# Tuning a nanobody against a fungal protein, step by step

The target is annotated as a mitogen-activated protein kinase from Neocallimastigaceae, and may be a single domain of it.

Target sequence: MDIQKEFDNIISKTQGLQAIIVSDKDGVILIQSTNPAFSLNNIDSSLSTSFAVACDQIGKIGLSKNKSITTFYKYHQMIQFNYNPLIITFIADKNANTGYLLNIGNDFEKPLSAIANSIVNSENNNYNNKQ

Starting nanobody: QVQLVESGGGLVQAGGSLRLSCAASGSNFYVLKSGWYRQAPGKQRELVATITSGGDTDYADSVKGRFTISRDNAKNTVYLQMNSLKPEDTAVYYCRHAVIYSNSIPGYWGQGTQVTVSS

In silico complex, binder last:
Amino acid sequence: MDIQKEFDNIISKTQGLQAIIVSDKDGVILIQSTNPAFSLNNIDSSLSTSFAVACDQIGKIGLSKNKSITTFYKYHQMIQFNYNPLIITFIADKNANTGYLLNIGNDFEKPLSAIANSIVNSENNNYNNKQ
Amino acid sequence: QVQLVESGGGLVQAGGSLRLSCAASGSNFYVLKSGWYRQAPGKQRELVATITSGGDTDYADSVKGRFTISRDNAKNTVYLQMNSLKPEDTAVYYCRHAVIYSNSIPGYWGQGTQVTVSS
Repeated sequence: MDIQKEFDNIISKTQGLQAIIVSDKDGVILIQSTNPAFSLNNIDSSLSTSFAVACDQIGKIGLSKNKSITTFYKYHQMIQFNYNPLIITFIADKNANTGYLLNIGNDFEKPLSAIANSIVNSENNNYNNKQ
Repeated sequence: QVQLVESGGGLVQAGGSLRLSCAASGSNFYVLKSGWYRQAPGKQRELVATITSGGDTDYADSVKGRFTISRDNAKNTVYLQMNSLKPEDTAVYYCRHAVIYSNSIPGYWGQGTQVTVSS
């Protein structure tokens, strides 16, 4: 499965979405997909580590686990989703539909789960021994 | 590249216990879901247990209550604790991982470890 292609497709079909980044809580970037026209040279591990710290601190308020944090900048918005231990980060135009982006992000486990299930739960998966 | 190495197999008397390990090594990877399969001589490979990165587990009916799958994220290792072993549990045991790696979600197999349960 080429997850890069799936993420590129989501970006192309979602008005204003510029980047999807999947990382762990230590800041290791595992998947990165960006709109070719989008250029942000400082996407790095601090993106994920700052979110992990924020989630930990905000969790102390007692409203259960934090699910996501949205931050707004002059020209962009950023939405990060807590899929502990994974962090999914969307970077989008300021005027992109935040509610629609939240809906995509809140359902993001489904495609990952489906791929993982097809790999692990297949009893006749001898083809993968060649990779 | 991600590599999987099973260990912990061997010969054990019926009623005994074994703990299998599947260590994943490499850089910049994350295990999404793991499973243990087994293949007895002359039989098809069958799924025994699965565990997601979130800790959700599932088991084949033949091993429920006797086998426990677990994972240690710090060591990138998945375990299969096998208790109350029966001769029917004799098989080569393989781990299977779905892994986020290199902008992809590949599947990996371990090489297998033999478990033999004598009556």

Numbering runs sequentially along each chain rather than following an antibody scheme. The nanobody began against a target helix bearing I115, A116, I119 and V120, with its loops also reaching target I3, L30, I31, P85 and L86. Every structure and binding effect here was computed, not measured.

All substitutions are in the nanobody. Each step was compared with the parent sequence, the best design up to that point.

## 1. L32F and S102A

L32 in CDR1 rested against target A116, while S102 in CDR3 had no steady partner. The variant ranked far worse and could not be placed reliably on the target. That left no contacts to show which substitution mattered.

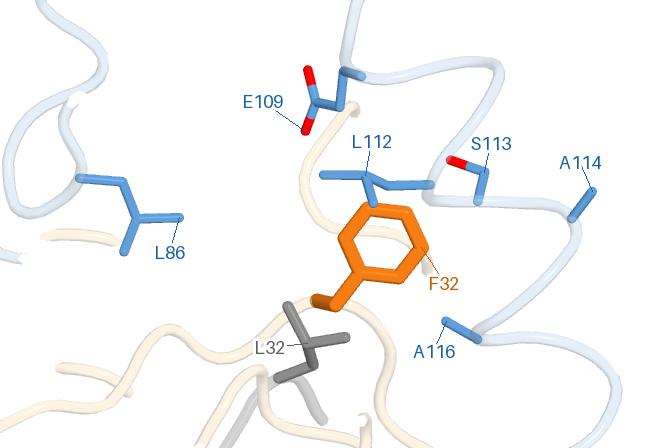
L32F near target L86, L112 and A116, with the old side chain gray, the new one orange and target residues blue. Dashes in these pictures mark polar contacts in a single prediction; the description keeps to bonds found in a majority of the models.

## 2. K33Y and P106E

K33 in CDR1 lay across target A116 and V120 and hydrogen-bonded to N117 and N121. P106 in CDR3 only grazed target I119. The pair was predicted to destabilize the complex greatly, leaving its geometry uncertain. Lysine combines a greasy stem with a polar tip, which tyrosine may imitate poorly.

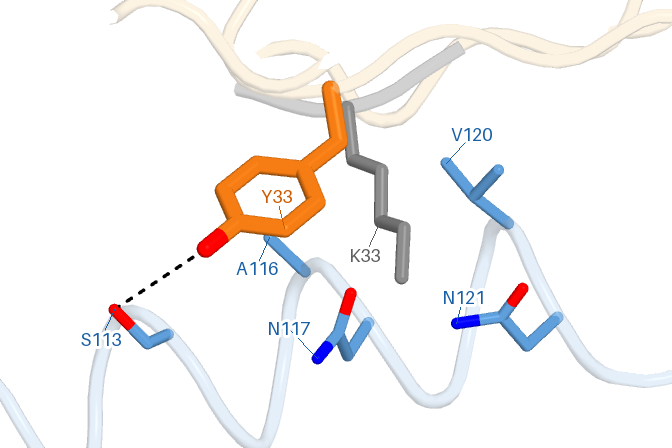
K33Y beside target A116, N117, V120 and N121.

## 3. R96L, S104R and G107A

In CDR3, R96 hydrogen-bonded to the backbone of target I119, G107 brushed that residue, and S104 brushed target M1 and I3. This design ranked far worse, with no dependable binding mode. Leucine's side chain cannot donate a hydrogen bond, one possible cost.

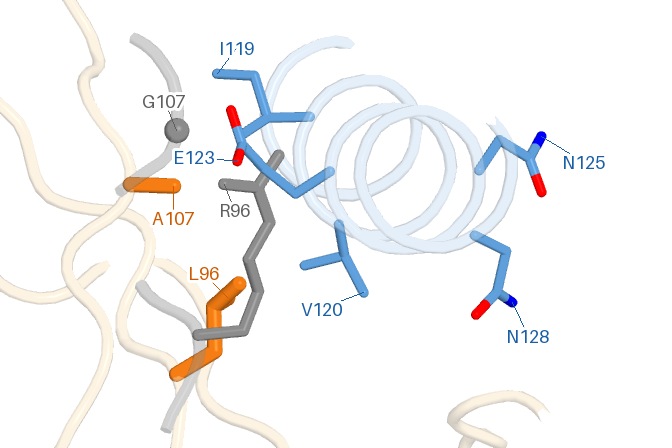
R96L and G107A near target I119 and V120.

## 4. K33R, S34A, A98F and G107A

K33 bonded to target N117 and N121, and CDR3's A98 sat against target A116 and I119. S34 in CDR1 and G107 lightly touched target V120 and I119, respectively. The ranking fell steeply, and no convincing complex emerged. Phenylalanine may have been too large for alanine's place against the helix.

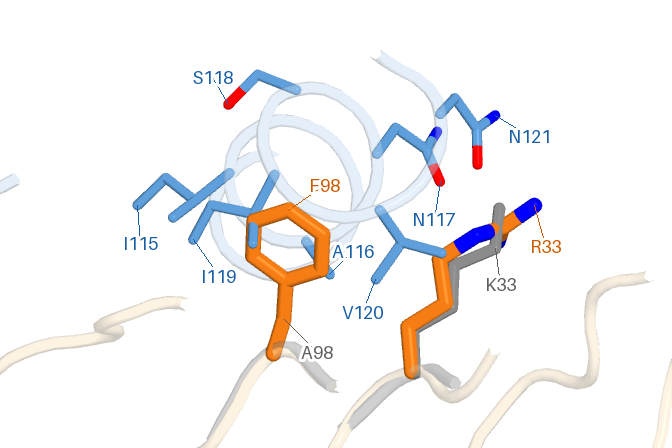
K33R and A98F, overlaid on the earlier pose, by target A116, N117 and I119.

## 5. R96V, A98W, N103L and S104V

R96 and N103, both in CDR3, bonded to the target backbone at I119 and Q32, respectively. A98 met the target helix, and S104 skimmed the target's N-terminus. Predicted stability dropped sharply, with no trustworthy placement. Lost polar groups and tryptophan's bulk were both plausible causes.

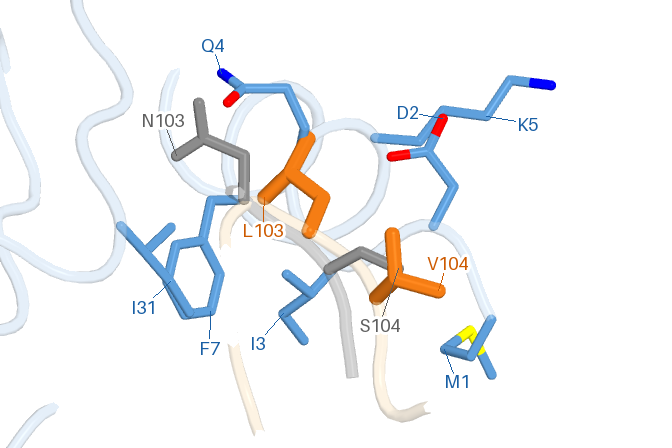
N103L and S104V, overlaid on the earlier pose, near target I3, Q4 and I31.

## 6. F29V and S104Y

CDR1's F29 made only glancing contact with target L30, as S104 did with target M1 and I3. The variant ranked far worse and lacked a reliable docking position. Such light contacts did not explain the loss, though F29 may help shape its own loop.

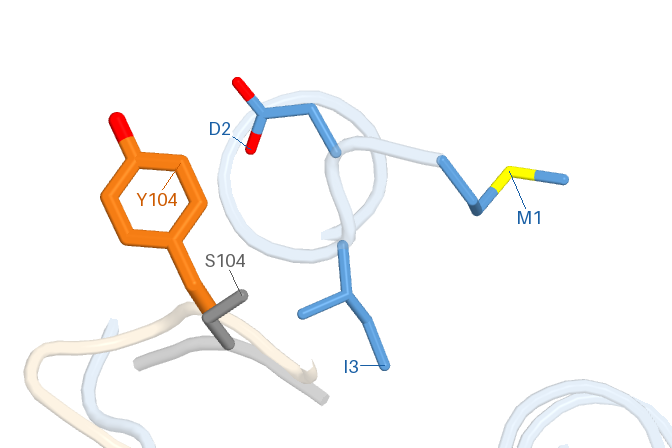
S104Y beside target M1, D2 and I3.

## 7. S34G, S53R and S104R

S34 grazed target V120, S53 in CDR2 had no steady contact, and S104 skimmed target M1 and I3. Together the substitutions ranked better, and all were carried forward.

R53 formed a salt bridge with target E109, leaned on Y83 and hydrogen-bonded to the backbone of Y83 and N84. Arginine's reach and positive charge seemed well suited to this polar edge, although the step did not isolate its contribution. G34 and R104 touched the target only lightly, while nanobody framework residue L47 gained contact with target N121.

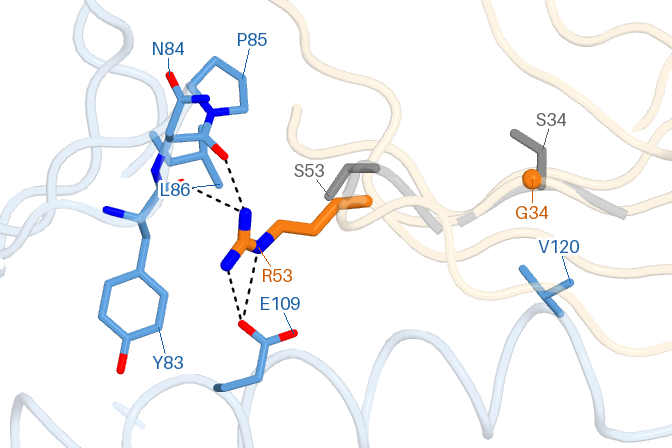
S53R and S34G with target Y83, N84, E109 and V120.

## 8. F29V, L32A, G34M and I105M

F29 and G34 were marginal contacts, L32 met target A116, and CDR3's I105 nestled against target I3, I31 and I115. The set was predicted to be strongly destabilizing and gave no credible arrangement. Resizing several CDR1 residues at once may have distorted that loop.

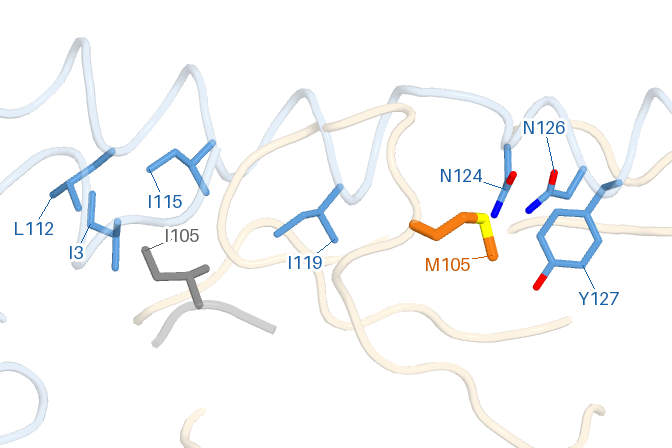
I105M, overlaid on the earlier pose, among target I3, L112, I115 and I119.

## 9. F29V, L32F, R53E and I105V

R53 paired with target E109, L32 and I105 made hydrophobic contacts, and F29 brushed target L30. This combination ranked far below the parent sequence, its position unresolved. Glutamate at 53 would face another negative charge, a likely but unisolated penalty.

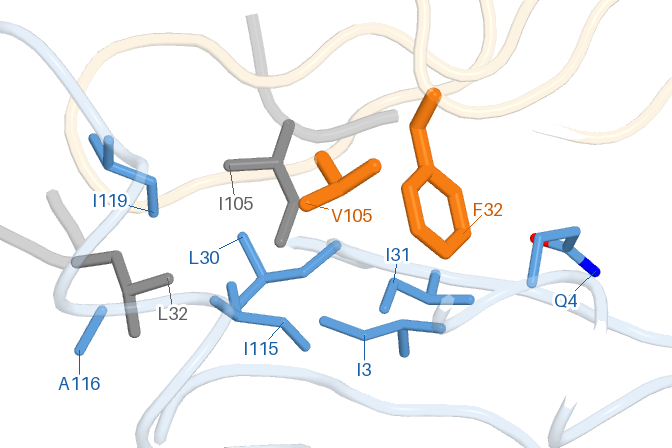
I105V and L32F near target I3, I31, I115 and A116.

## 10. S102L and I105F

S102 now skimmed target L30, and I105 lay against target I3, I31 and I115. A large destabilization was predicted, with no secure fit. Both replacements added bulk and may have crowded CDR3.

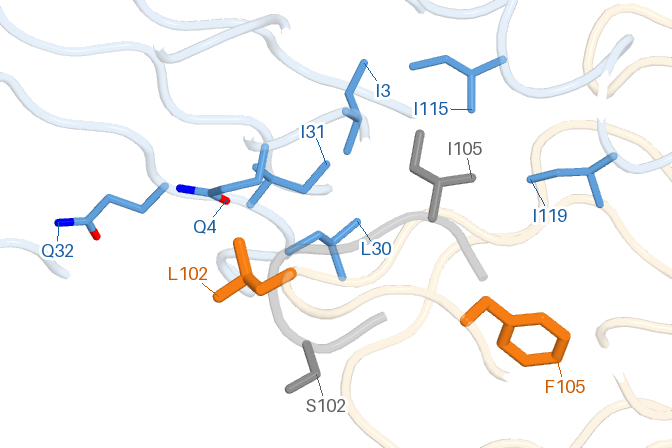
I105F and S102L, overlaid on the earlier pose, near target I3, L30 and I115.

## 11. L32F, I100G, I105L and P106N

CDR3's I100 covered target L30 and I31, and I105 sat in the adjoining hydrophobic patch. L32 met target A116, while P106 grazed I119. The design ranked far worse and could not be positioned with confidence. Removing I100's side chain and the rigid proline could have loosened CDR3.

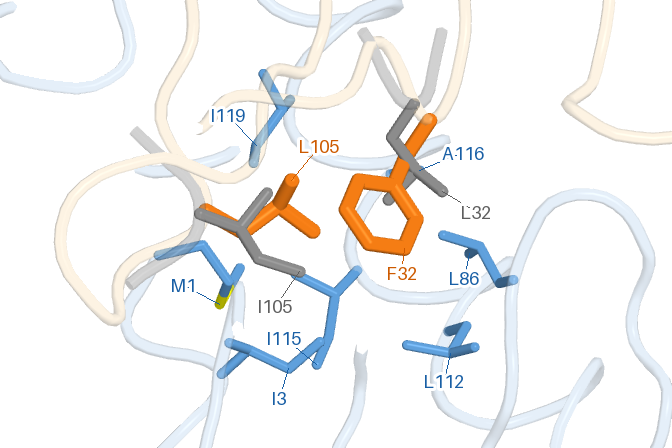
I105L and L32F near target I3, L112, I115 and A116.

## 12. L32F and R104K

L32 still rested on target A116, and R104 brushed target I3 and I31. The pair was predicted to stabilize the complex and became the parent sequence.

F32 kept target A116 and also reached L86, E109 and L112, suggesting that its ring filled a largely hydrophobic space that leucine had left open. K104 remained peripheral, and nanobody T50 loosened its contact with target V120. L32F had also appeared in steps 1, 9 and 11, so those losses probably reflected its companions or the surrounding sequence.

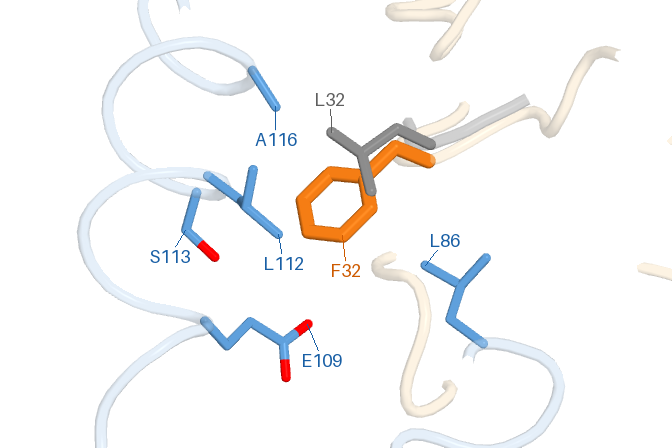
L32F against target L86, E109, L112 and A116.

## 13. Y30F, S102A, K104R and I105M

Y30 in CDR1 lay on target P85 and L86, and I105 on target I3 and I115. S102 and K104 only grazed target L30 and I3, respectively. This variant ranked better, and all its substitutions were kept.

M105 retained isoleucine's partners, added target L112, A116 and I119, and made a backbone-to-backbone hydrogen bond with M1. Flexible, unbranched methionine may follow this surface more closely, though it did not rescue the combination in step 8. F30 preserved tyrosine's contacts, and A102 and R104 stayed marginal. The gain belonged to the group.

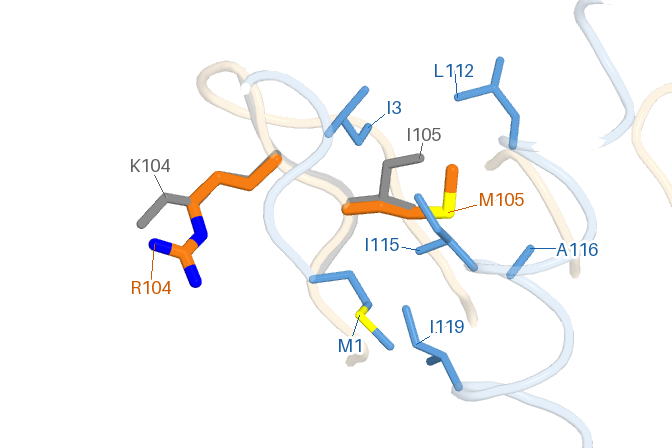
I105M and K104R with target M1, I3, L112, I115 and I119.

## 14. R53S, A98D, N103A and M105V

R53 bridged to target E109, while A98 and M105 sat against the target helix. N103 bonded to the backbone of target Q4, L30 and Q32. The changes were predicted to destabilize the complex severely, and no reliable structure resulted. Among several possible causes, aspartate at 98 would put a charge against a hydrophobic surface.

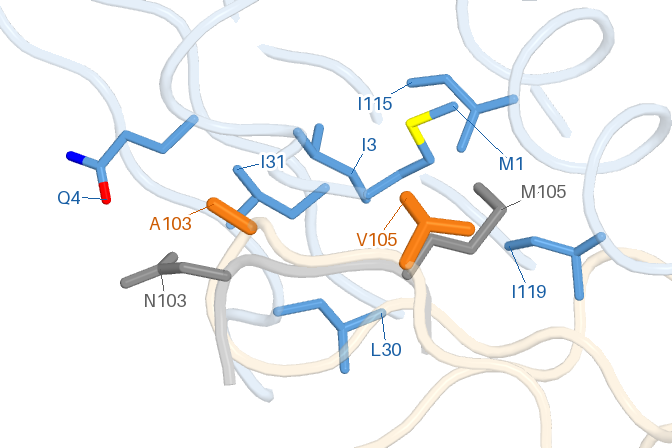
M105V and N103A, overlaid on the earlier pose, near target I3, Q4, L30 and I115.

## 15. K33R, T50S and I100E

K33 bonded to target N117 and N121, CDR2's T50 brushed target V120 and N121, and I100 contacted target I3 and I31. The result ranked far worse, with its placement in doubt. Burying glutamate between isoleucines would be costly, and arginine may not reproduce lysine's bonding geometry.

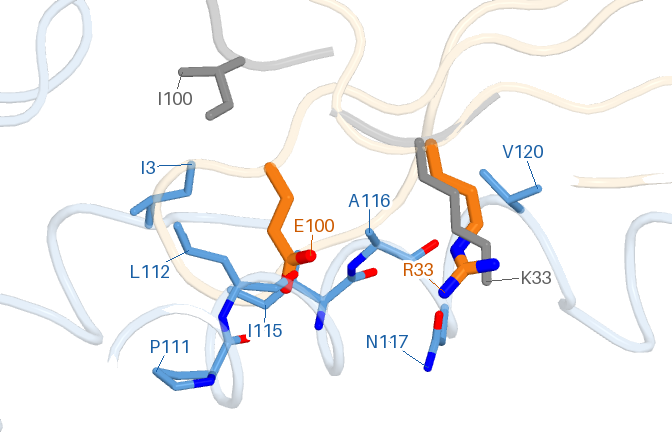
K33R and I100E, overlaid on the earlier pose, near target I3, N117 and V120.

## 16. T50H and R104W

T50 lightly touched target V120 and N121, and R104 target M1 and I3. The ranking dropped a long way, without a dependable model of the complex. The old contacts offered little explanation, though either ring might have been hard to accommodate.

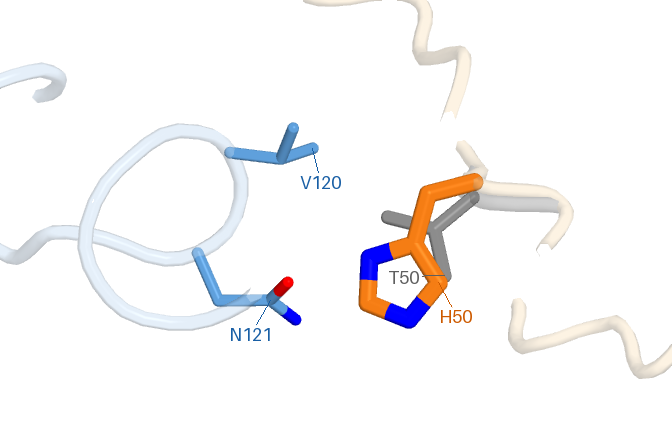
T50H, overlaid on the earlier pose, beside target V120 and N121.

## 17. R53S and R104K

R53 engaged target Y83, N84 and E109, while R104 skimmed the target's N-terminus. The variant ranked worse.

S53 merely grazed target N84 and P85, losing the salt bridge and hydrogen bonds. Nanobody F30 gained contact with target L30, but N103 lost its backbone bond to that residue. Since K104 stayed peripheral and had been tolerated in step 12, losing R53 was the likelier cause.

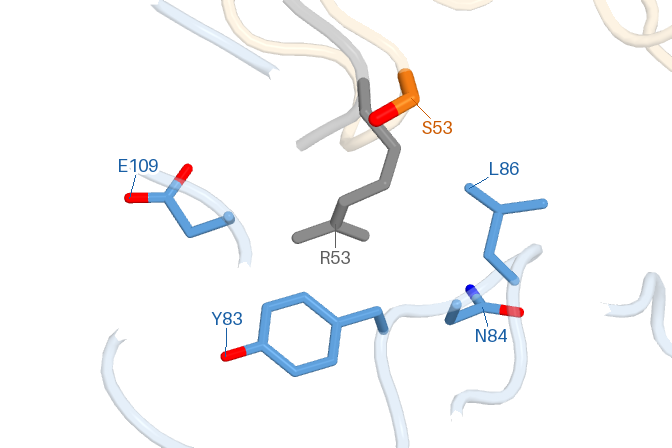
R53S near target Y83, N84 and E109.

## 18. T50N and N103V

T50 brushed target V120 and N121, and N103 bonded to the backbone of target Q4, L30 and Q32. A major loss of stability was predicted, with no convincing binding mode. Valine has no polar side chain, and its branching might have disturbed the backbone pairing.

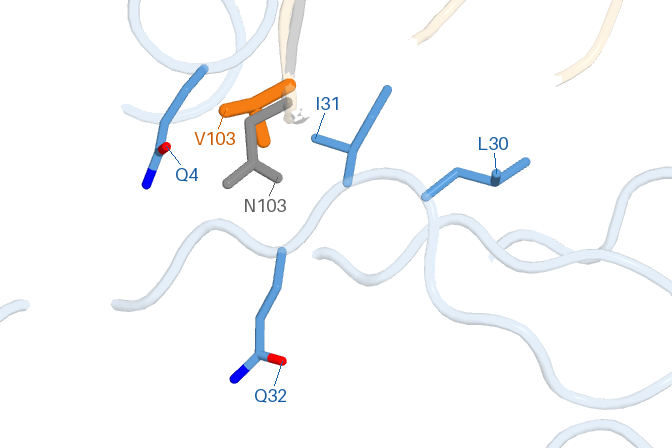
N103V, overlaid on the earlier pose, beside target Q4, L30 and Q32.

## What this target wants

The best design came from step 13. It ranked far better than the start and had a confidently predicted interface, carrying Y30F, L32F, S34G, S53R, S102A, S104R and I105M.

Final nanobody: QVQLVESGGGLVQAGGSLRLSCAASGSNFFVFKGGWYRQAPGKQRELVATITRGGDTDYADSVKGRFTISRDNAKNTVYLQMNSLKPEDTAVYYCRHAVIYANRMPGYWGQGTQVTVSS

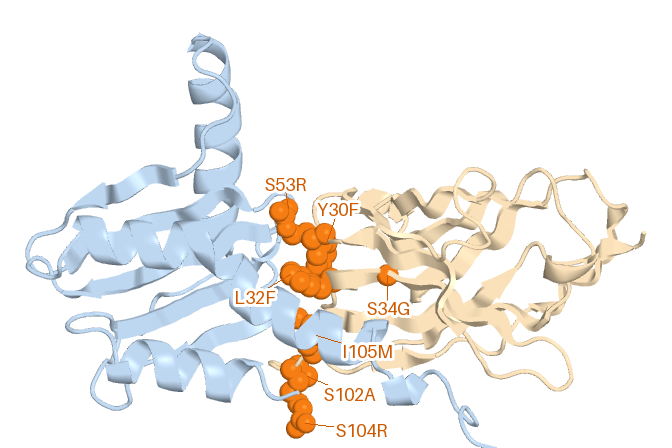
The final complex, with the target pale blue, the nanobody pale orange and side chains that differ from the start as orange spheres.

The predictions favor hydrophobic side chains fitted closely to the target helix and its neighbors. In the nanobody, that means F32 between target L86 and A116, flexible M105 along I3, I115 and I119, and small A98 against the helix. An aromatic ring at nanobody position 30 covers target P85 and L86, and I100 meets target I3 and I31.

Around this core they favor polar anchors: nanobody R53 at target E109, K33 at target N117 and N121, and R96 and N103 at exposed target backbone. Nanobody framework residues Y37, L47 and W109 extend the interface toward target V120, N121 and N125.

The predictions argue against acidic residues at nanobody positions 53, 98 and 100, large rings at 98 or 104, and replacing the polar anchors. Even the lightly contacting F29 and T50 were changed only in designs that ranked far worse. Because substitutions always came in groups, these preferences remain inferences about individual positions.